Target: SRPBCC family protein
Target sequence: MATTHRDMPCGSGAVSEVLADGWLFGLWVVGSSRIRDVDAGWPAEGAKIHHSFGVWPLLIDDVTECLGWQPDQRIELLARGWPAGEASVVLTIEDRAAGCRVTIVEDAVKGPGTLVPRPLRSAMLHWRNVESLRRLEYLAVGQAARPTVHHRSSHSLDEGPAEREEKS
Starting binder sequence: DDEEEVAEVEAIMDAAGLDPEDRVIFLLQKVLENSLNPGLVDAAYEYVENHDMSPKERKRAYRKADILNGYMELEAQ

In silico complex, binder last:
Amino acid sequence: MATTHRDMPCGSGAVSEVLADGWLFGLWVVGSSRIRDVDAGWPAEGAKIHHSFGVWPLLIDDVTECLGWQPDQRIELLARGWPAGEASVVLTIEDRAAGCRVTIVEDAVKGPGTLVPRPLRSAMLHWRNVESLRRLEYLAVGQAARPTVHHRSSHSLDEGPAEREEKS
Amino acid sequence: DDEEEVAEVEAIMDAAGLDPEDRVIFLLQKVLENSLNPGLVDAAYEYVENHDMSPKERKRAYRKADILNGYMELEAQ
């Protein structure tokens, strides 16, 4: 079992918003790449992310299932990746005076990863999760910093197509 | 060299035959790998704006690029 934590300069809500958007999974979870589909109820219990992992373009498809969700506080995942098997992942968020602390507890629960000796397995999971939490911080901070309302960049396409729609 | 990195990433994506949405993801993953190269974010926007995607794919790709652009703008301060 590996425990990894990171203090982030954003509120727990910003982290929670990233976790709740399964389409961002491939940007912060090291090893996950393409997201092929996200169940409509994500991150409700039982909802799945259909993702691909590996080295581009040699990707293998699998799924990650949410086993429990408490907004702004906790998500529990069963992460799958053939041929590596399954891992239990619990991510928790705790409020801090200057932001939040995010903690990942992860262990391999099925497959060849369970044959790796515990000290080595814990070190490998820790290193991967250090990087995943760093990426998660970037996404949470970047999302919280998004431009607000009035004027988006003139590069936005959202306003162009809508303005061309004809009405009687 | 920022422009050389963008050219190298583009060559990898061409060789891998990635579609536009996958190219956006690949480019943004390179940013997250501590590249901090704004040319990679610019390239991601080029794919979002000027290549064929379904409306849902384009919306998702814009969201990802906007998030990383927001992070990059904060780092530039």

Every structure here is modelled, and every gain, loss or null result is a computational estimate, not a measurement.

The first step makes two substitutions in the binder's helix 4, I67L and L74V. Basically, I67L plus L74V pushes predicted binding upward. In the parent, I67 packs against the target's L24, L139, G142 and Q143, and L74 against its A145. L67 keeps all of those neighbors except G142, while V74 rests on V141 instead. Both changes swap one greasy side chain for another, so a better fit of shape is the likely reason, though the pair can't be split. Both are carried forward.

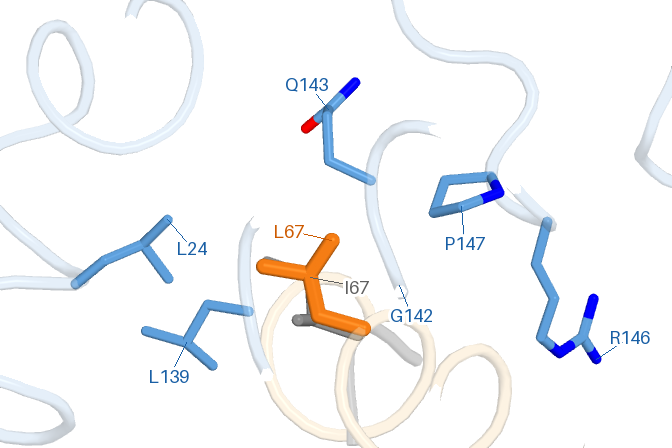
I67L in close-up, with the old side chain in gray, the new one in orange and the target's L24, L139, G142 and Q143 in blue. Dashes in these pictures mark polar contacts in a single prediction; the text counts only contacts that most of the models share.

The next step combines L28F in helix 2 with G70Q in helix 4. The pair is worth a look, because it is predicted to impair binding to the target severely. In the parent, L28 only grazes the target's L27, and G70 lies lightly against G142, A145 and R146. With both substitutions, the model no longer places the binder reliably, so there are no new contacts to read. Both new side chains are bulkier than the old ones, and crowding is a plausible cause, but either could be responsible. The parent stays.

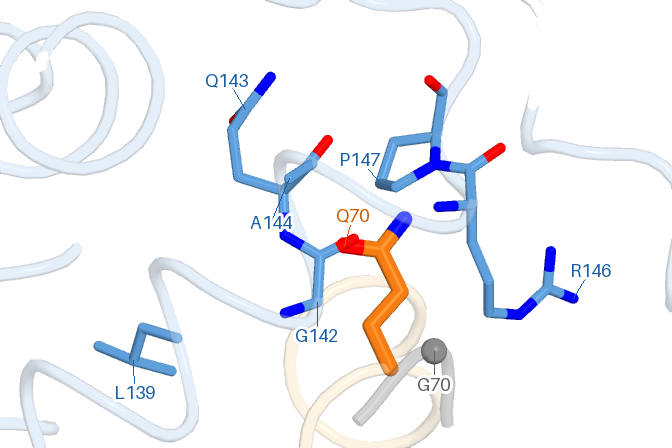
G70Q laid onto the earlier design's pose, near the target's G142, Q143 and R146.

Now L32I in helix 2 is paired with D66V in helix 4. Here's what L32I and D66V do to this binder: by prediction, they lower affinity by a large margin. L32 packs against the target's L27, R135 and Y138, and its backbone hydrogen-bonds to R134. D66 sits loosely near R146 and P147. The variant has no trustworthy docked arrangement. L32I moves a branch within a well-packed side chain, and D66V removes a negative charge near an arginine; either might matter, and the step can't say which. The parent is kept.

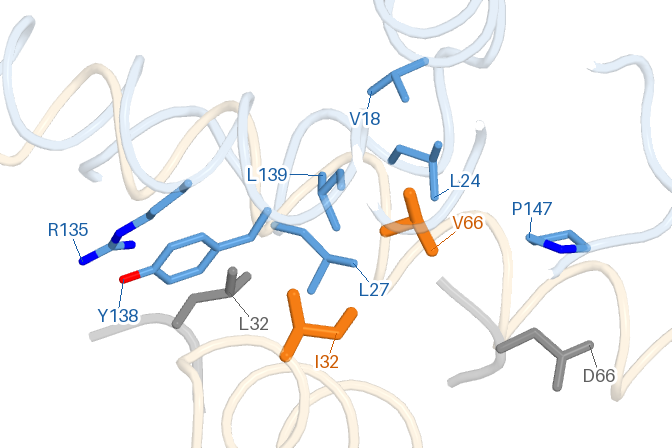
L32I and D66V laid onto the earlier design's pose, with the target's L27, R135, Y138 and P147.

The following step joins A16S in helix 1 to R60G in helix 4. Computed A16S and R60G vs. the running best; outcome strongly negative for binding. A16 has no lasting contact in the parent, and S16 merely brushes the target's W56. R60 packs against W23, a hold that G60, with no side chain, largely gives up. The binder also shifts: D19 gains a salt bridge with the target's R34, D22 and I25 pack on R34, and F26 leaves W56. The lost R60 contact probably contributes, but the two substitutions aren't separated. The parent is unchanged.

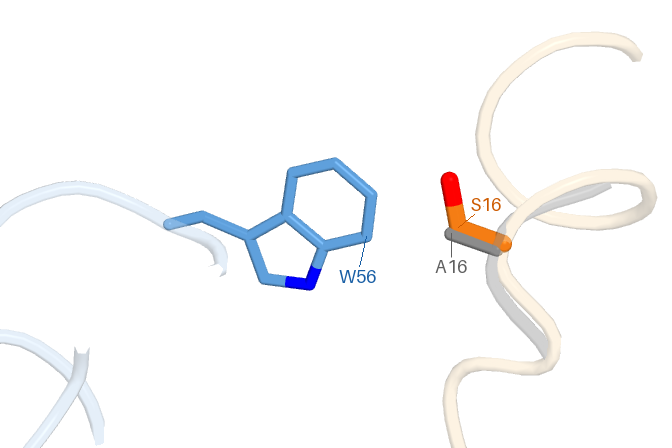
A16S beside the target's W56, with the old binder laid onto the new pose.

E33D in helix 2 and L36Y in the loop after it come next. Outcome of E33D with L36Y: the pair is predicted to destabilize the complex with the target. E33 has only light contact with the target's E131, R134 and R135. D33 forms a salt bridge with R135 but also sits close to the like-charged E131. L36 packs on Y138, and Y36 loses that contact. The loss of greasy packing is a reasonable suspect, though the pair leaves the blame shared. Neither change is kept.

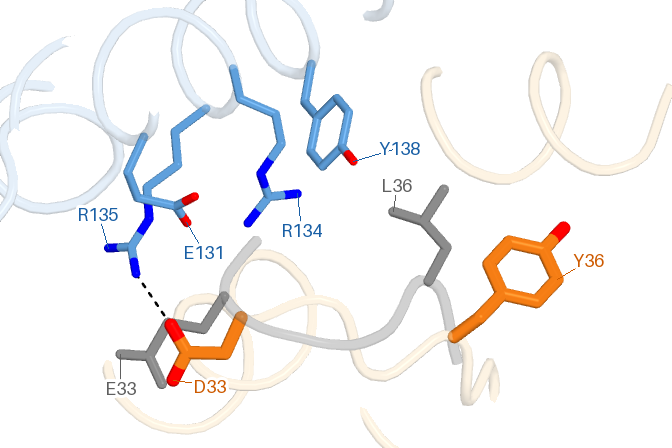
E33D and L36Y near the target's E131, R134, R135 and Y138.

A single substitution follows in helix 1, I12G. Basically, I12G pushes predicted binding nowhere. Neither I12 nor G12 makes a steady contact with the target, which fits the flat result. A caution applies: glycine generally loosens helices, so a neutral binding prediction isn't proof that the binder folds equally well. The parent stands.

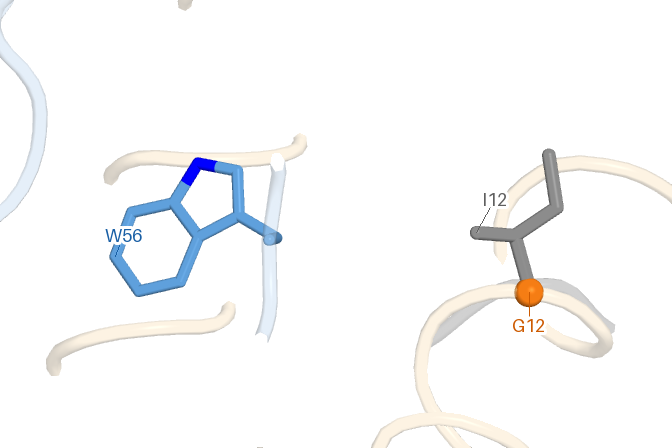
I12G, shown with the target's W56.

In helix 4, K64M is now tried together with E73K. This pair is worth a look, because it doesn't noticeably move predicted binding to the target. K64 packs against the target's L27; M64 keeps that contact and adds W23. E73 packs on R146 and forms a salt bridge with it, whereas K73, now positively charged, has no steady contact. A gain at one position may offset a loss at the other, or both may matter little. The parent is retained.

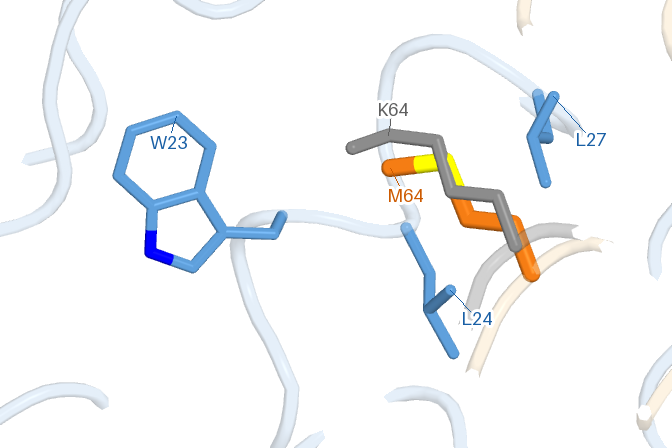
K64M beside the target's W23, L24 and L27.

The next substitution is L18M, in the loop between helices 1 and 2. Here's what L18M does to this binder: it raises predicted affinity. Both L18 and M18 pack on the target's W56, so the contact list doesn't explain the gain. Methionine's longer, more flexible side chain may suit the broad aromatic face better. L18M joins the parent.

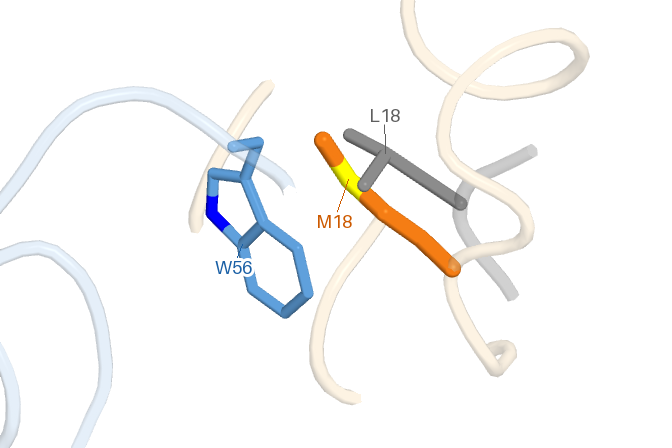
L18M against the target's W56.

L36A, in the loop after helix 2, is then combined with E49R in helix 3. Computed L36A and E49R vs. the running best; outcome strongly negative for binding. In this parent L36 only skims the target's Y138, and A36 has no lasting contact at all. Residue 49 has none before or after. Elsewhere, the binder's Q29 loses a hydrogen bond to the backbone of the target's S33. Less greasy surface at position 36 may contribute, but so large a drop isn't explained by these contacts. The parent remains.

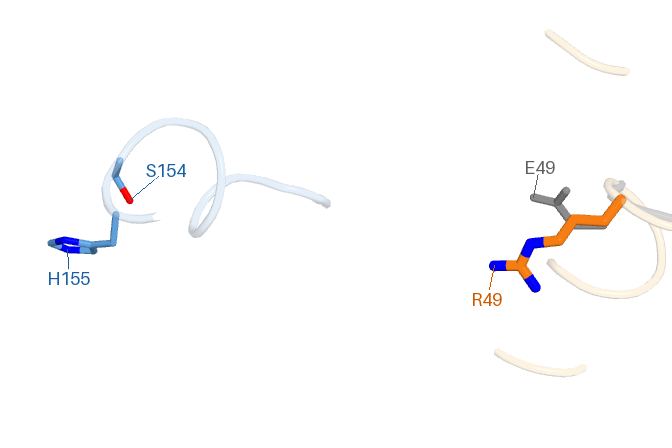
E49R, with the target's S154 and H155.

Helix 3 is changed twice in the next step, through Y45N and E49F. Outcome of Y45N with E49F: the pair is predicted to destabilize the complex with the target strongly. Neither position has a steady target contact before or after, and the binder's D66 even gains a salt bridge with R146. The contacts give no reason for the loss. The parent holds.

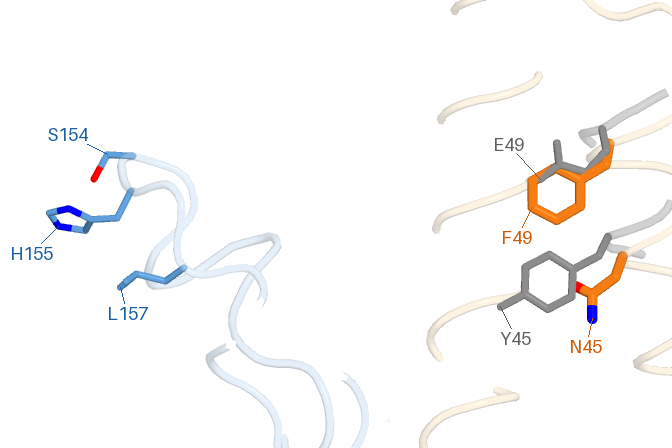
Y45N and E49F, with the target's S154, H155 and L157.

Position 49 is now changed alone, with E49H. Basically, E49H pushes predicted binding downward. H49, like E49, has no steady contact with the target, though Q29 again loses its hydrogen bond to the backbone of S33. This isolates a cost at position 49, and the lost hydrogen bond may be part of it, but how the two are linked isn't clear. E49 is kept.

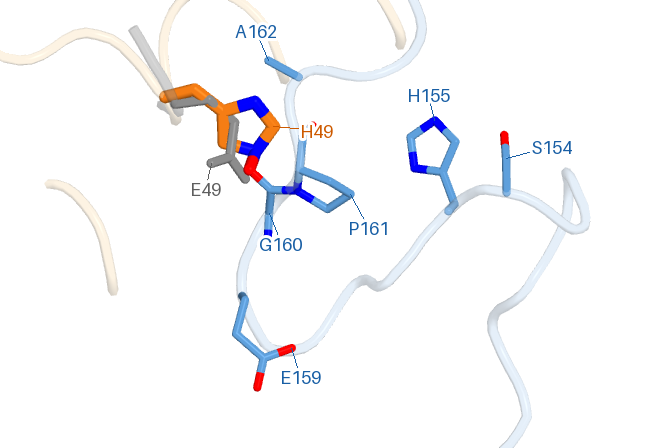
E49H, with the target's S154, H155 and E159.

M18A in the loop is paired with R63K in helix 4. These two are worth a look, because together they are predicted to impair binding to the target severely. A18 still packs on W56, but with a much smaller side chain. K63 keeps the salt bridge with the target's D21 and loses R63's hydrogen bond to Q143. New packing appears from M13 onto W56, D22 onto R34 and L68 onto L139, while E73 loses its salt bridge with R146. The smaller surface at W56 and the missing hydrogen bond may both count. The parent keeps M18 and R63.

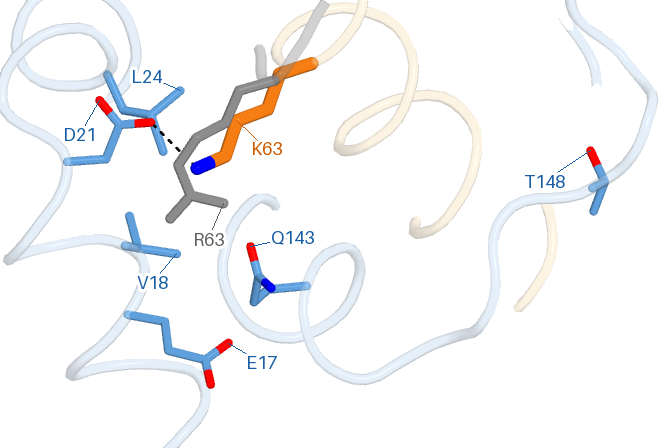
R63K near the target's D21, L24 and Q143.

R63K returns, this time with V74A, also in helix 4. Here's what R63K and V74A do to this binder: they lower its predicted affinity. K63 again holds D21 without the hydrogen bond to Q143, and A74 barely reaches the target's V141, on which V74 packs. Both changes trim the interface, so the loss is unsurprising, but its source stays shared. The parent is unaltered.

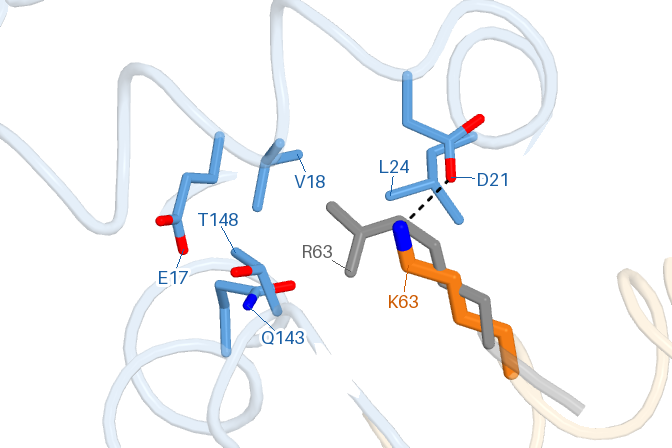
R63K, this time made alongside V74A, near the target's D21, L24 and Q143.

K64M is now tested by itself. Computed K64M vs. the running best; outcome flat for binding. M64 again adds the target's W23 to the existing L27 contact. Meanwhile D22 packs on R34, R63 comes close to the like-charged R146, and E73 loses its salt bridge with R146. These small gains and losses may cancel. K64 stays.

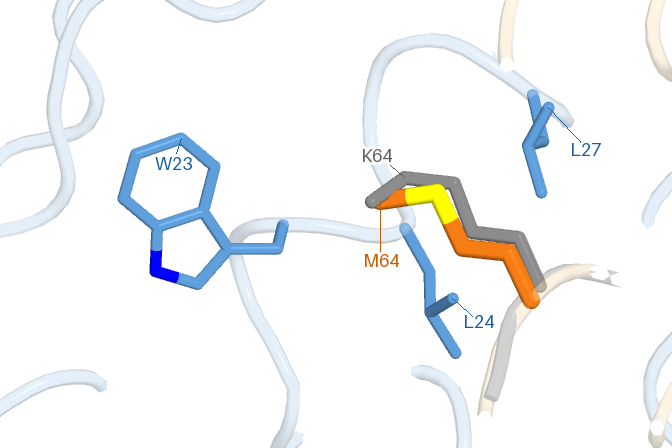
K64M on its own, beside the target's W23, L24 and L27.

I25L in helix 2 and G70A in helix 4 are made together. Outcome of I25L with G70A: the pair is predicted to stabilize the complex with the target. I25 only touches L27 and S33 lightly, while L25 packs on the target's G26, L27 and R34. A70 turns G70's loose contact into packing on G142 and R146. D22 also packs on R34, though E73 loses its salt bridge with R146. Added greasy contact at both sites is the likely reason, with the credit undivided. Both substitutions enter the parent.

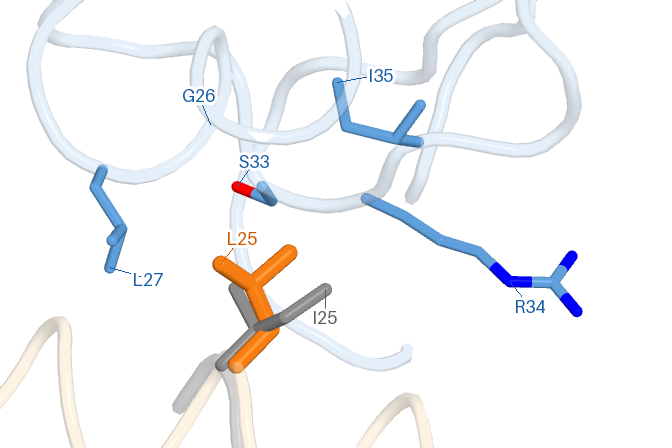
I25L beside the target's G26, L27, S33 and R34.

Q29A in helix 2 is joined with Y45A in helix 3. Basically, Q29A plus Y45A pushes predicted binding sharply downward. Q29's side chain hydrogen-bonds to the backbone of the target's G26, S32 and S33, and Y45 packs on R152. Alanine can do neither job well, and the model finds no dependable way to dock the variant. Which loss weighs more is unresolved here. The parent is kept.

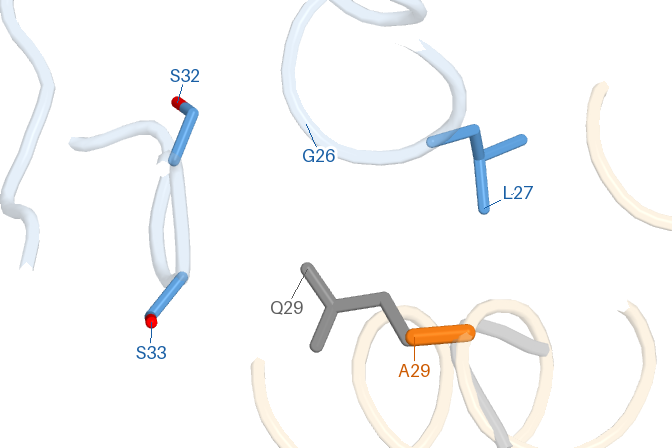
Q29A laid onto the earlier design's pose, near the target's G26, S32 and S33.

Position 29 is changed alone in Q29M. It is worth a look, because it is predicted to impair binding to the target severely. Methionine is similar in length to glutamine but can't replace its side-chain hydrogen bonds to the backbone of G26, S32 and S33. Again the docked pose can't be trusted. Losing polar partners is the likely problem. Q29 stays.

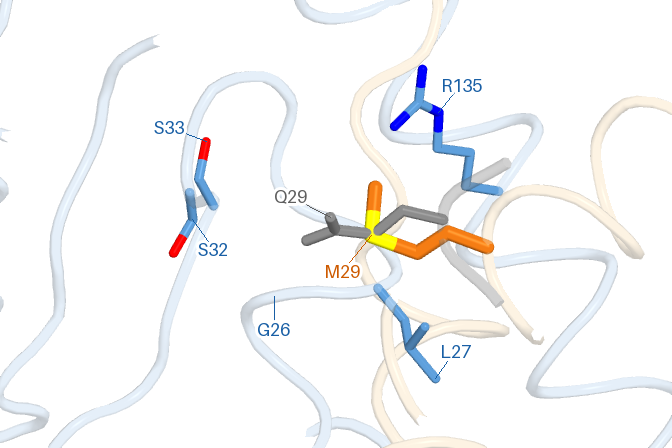
Q29M laid onto the earlier design's pose, near the target's G26, S32, S33 and R135.

In helix 4, A70L enlarges the side chain at position 70. Here's what A70L does to this binder: it greatly lowers predicted affinity. A70 packs neatly on G142 and R146; with the bulkier L70, the model loses confidence in how the partners meet. Too little room is the simplest inference. A70 remains.

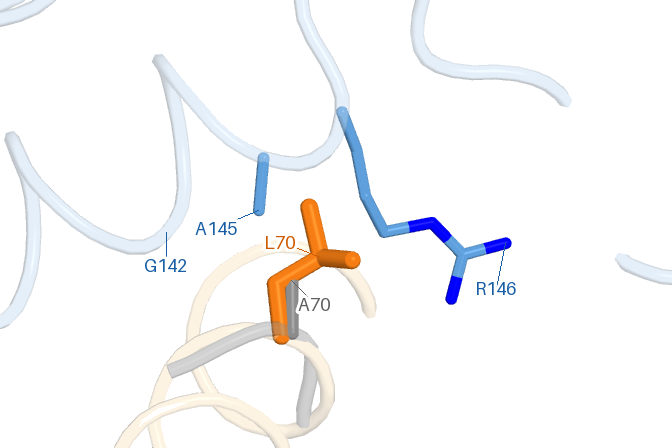
A70L laid onto the earlier design's pose, near the target's G142, A145 and R146.

The best design therefore carries L18M, I25L, I67L, G70A and L74V, and is predicted to bind far better than the starting binder.

Final binder sequence: DDEEEVAEVEAIMDAAGMDPEDRVLFLLQKVLENSLNPGLVDAAYEYVENHDMSPKERKRAYRKADLLNAYMEVEAQ

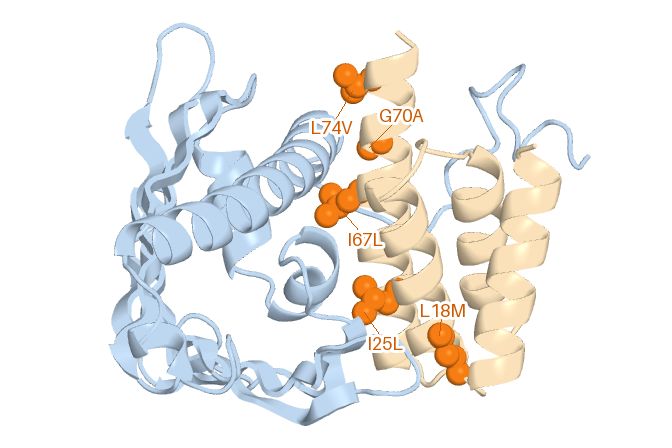
The whole final complex, with the target in pale blue, the binder in pale orange and the changed side chains as orange spheres.

What does this target want from a binder? The predictions favor a greasy face with a few well-placed polar groups. Around the target's W56, M18 and F26 supply packing, and methionine at 18 is preferred to leucine; alanine there fares badly, though only alongside R63K. Nearby, D22 pairs its negative charge with R34, a sensible match that no step tests directly.

Q29 is the clearest polar requirement: keep a side chain that can hydrogen-bond to the target's backbone, since methionine alone is enough to spoil the prediction. L25, L32 and L36 offer greasy contact to the region around L27 and Y138, although every change at these positions came with a partner.

Along helix 4, L67 and V74 suit the greasy patch formed by L24 and V141, and position 70 needs something small: alanine does well in a pair, while leucine alone fails. R63 is best left as arginine, facing D21 and Q143, and R60 is best left on W23, both with the doubt that paired changes bring. Position 64 tolerates lysine or methionine, and the salt bridge from E73 to R146 seems dispensable.

Avoid bulk at position 70, the loss of hydrogen bonding at 29, and casual changes at E49, where all three replacements are predicted to hurt for reasons the contacts don't reveal.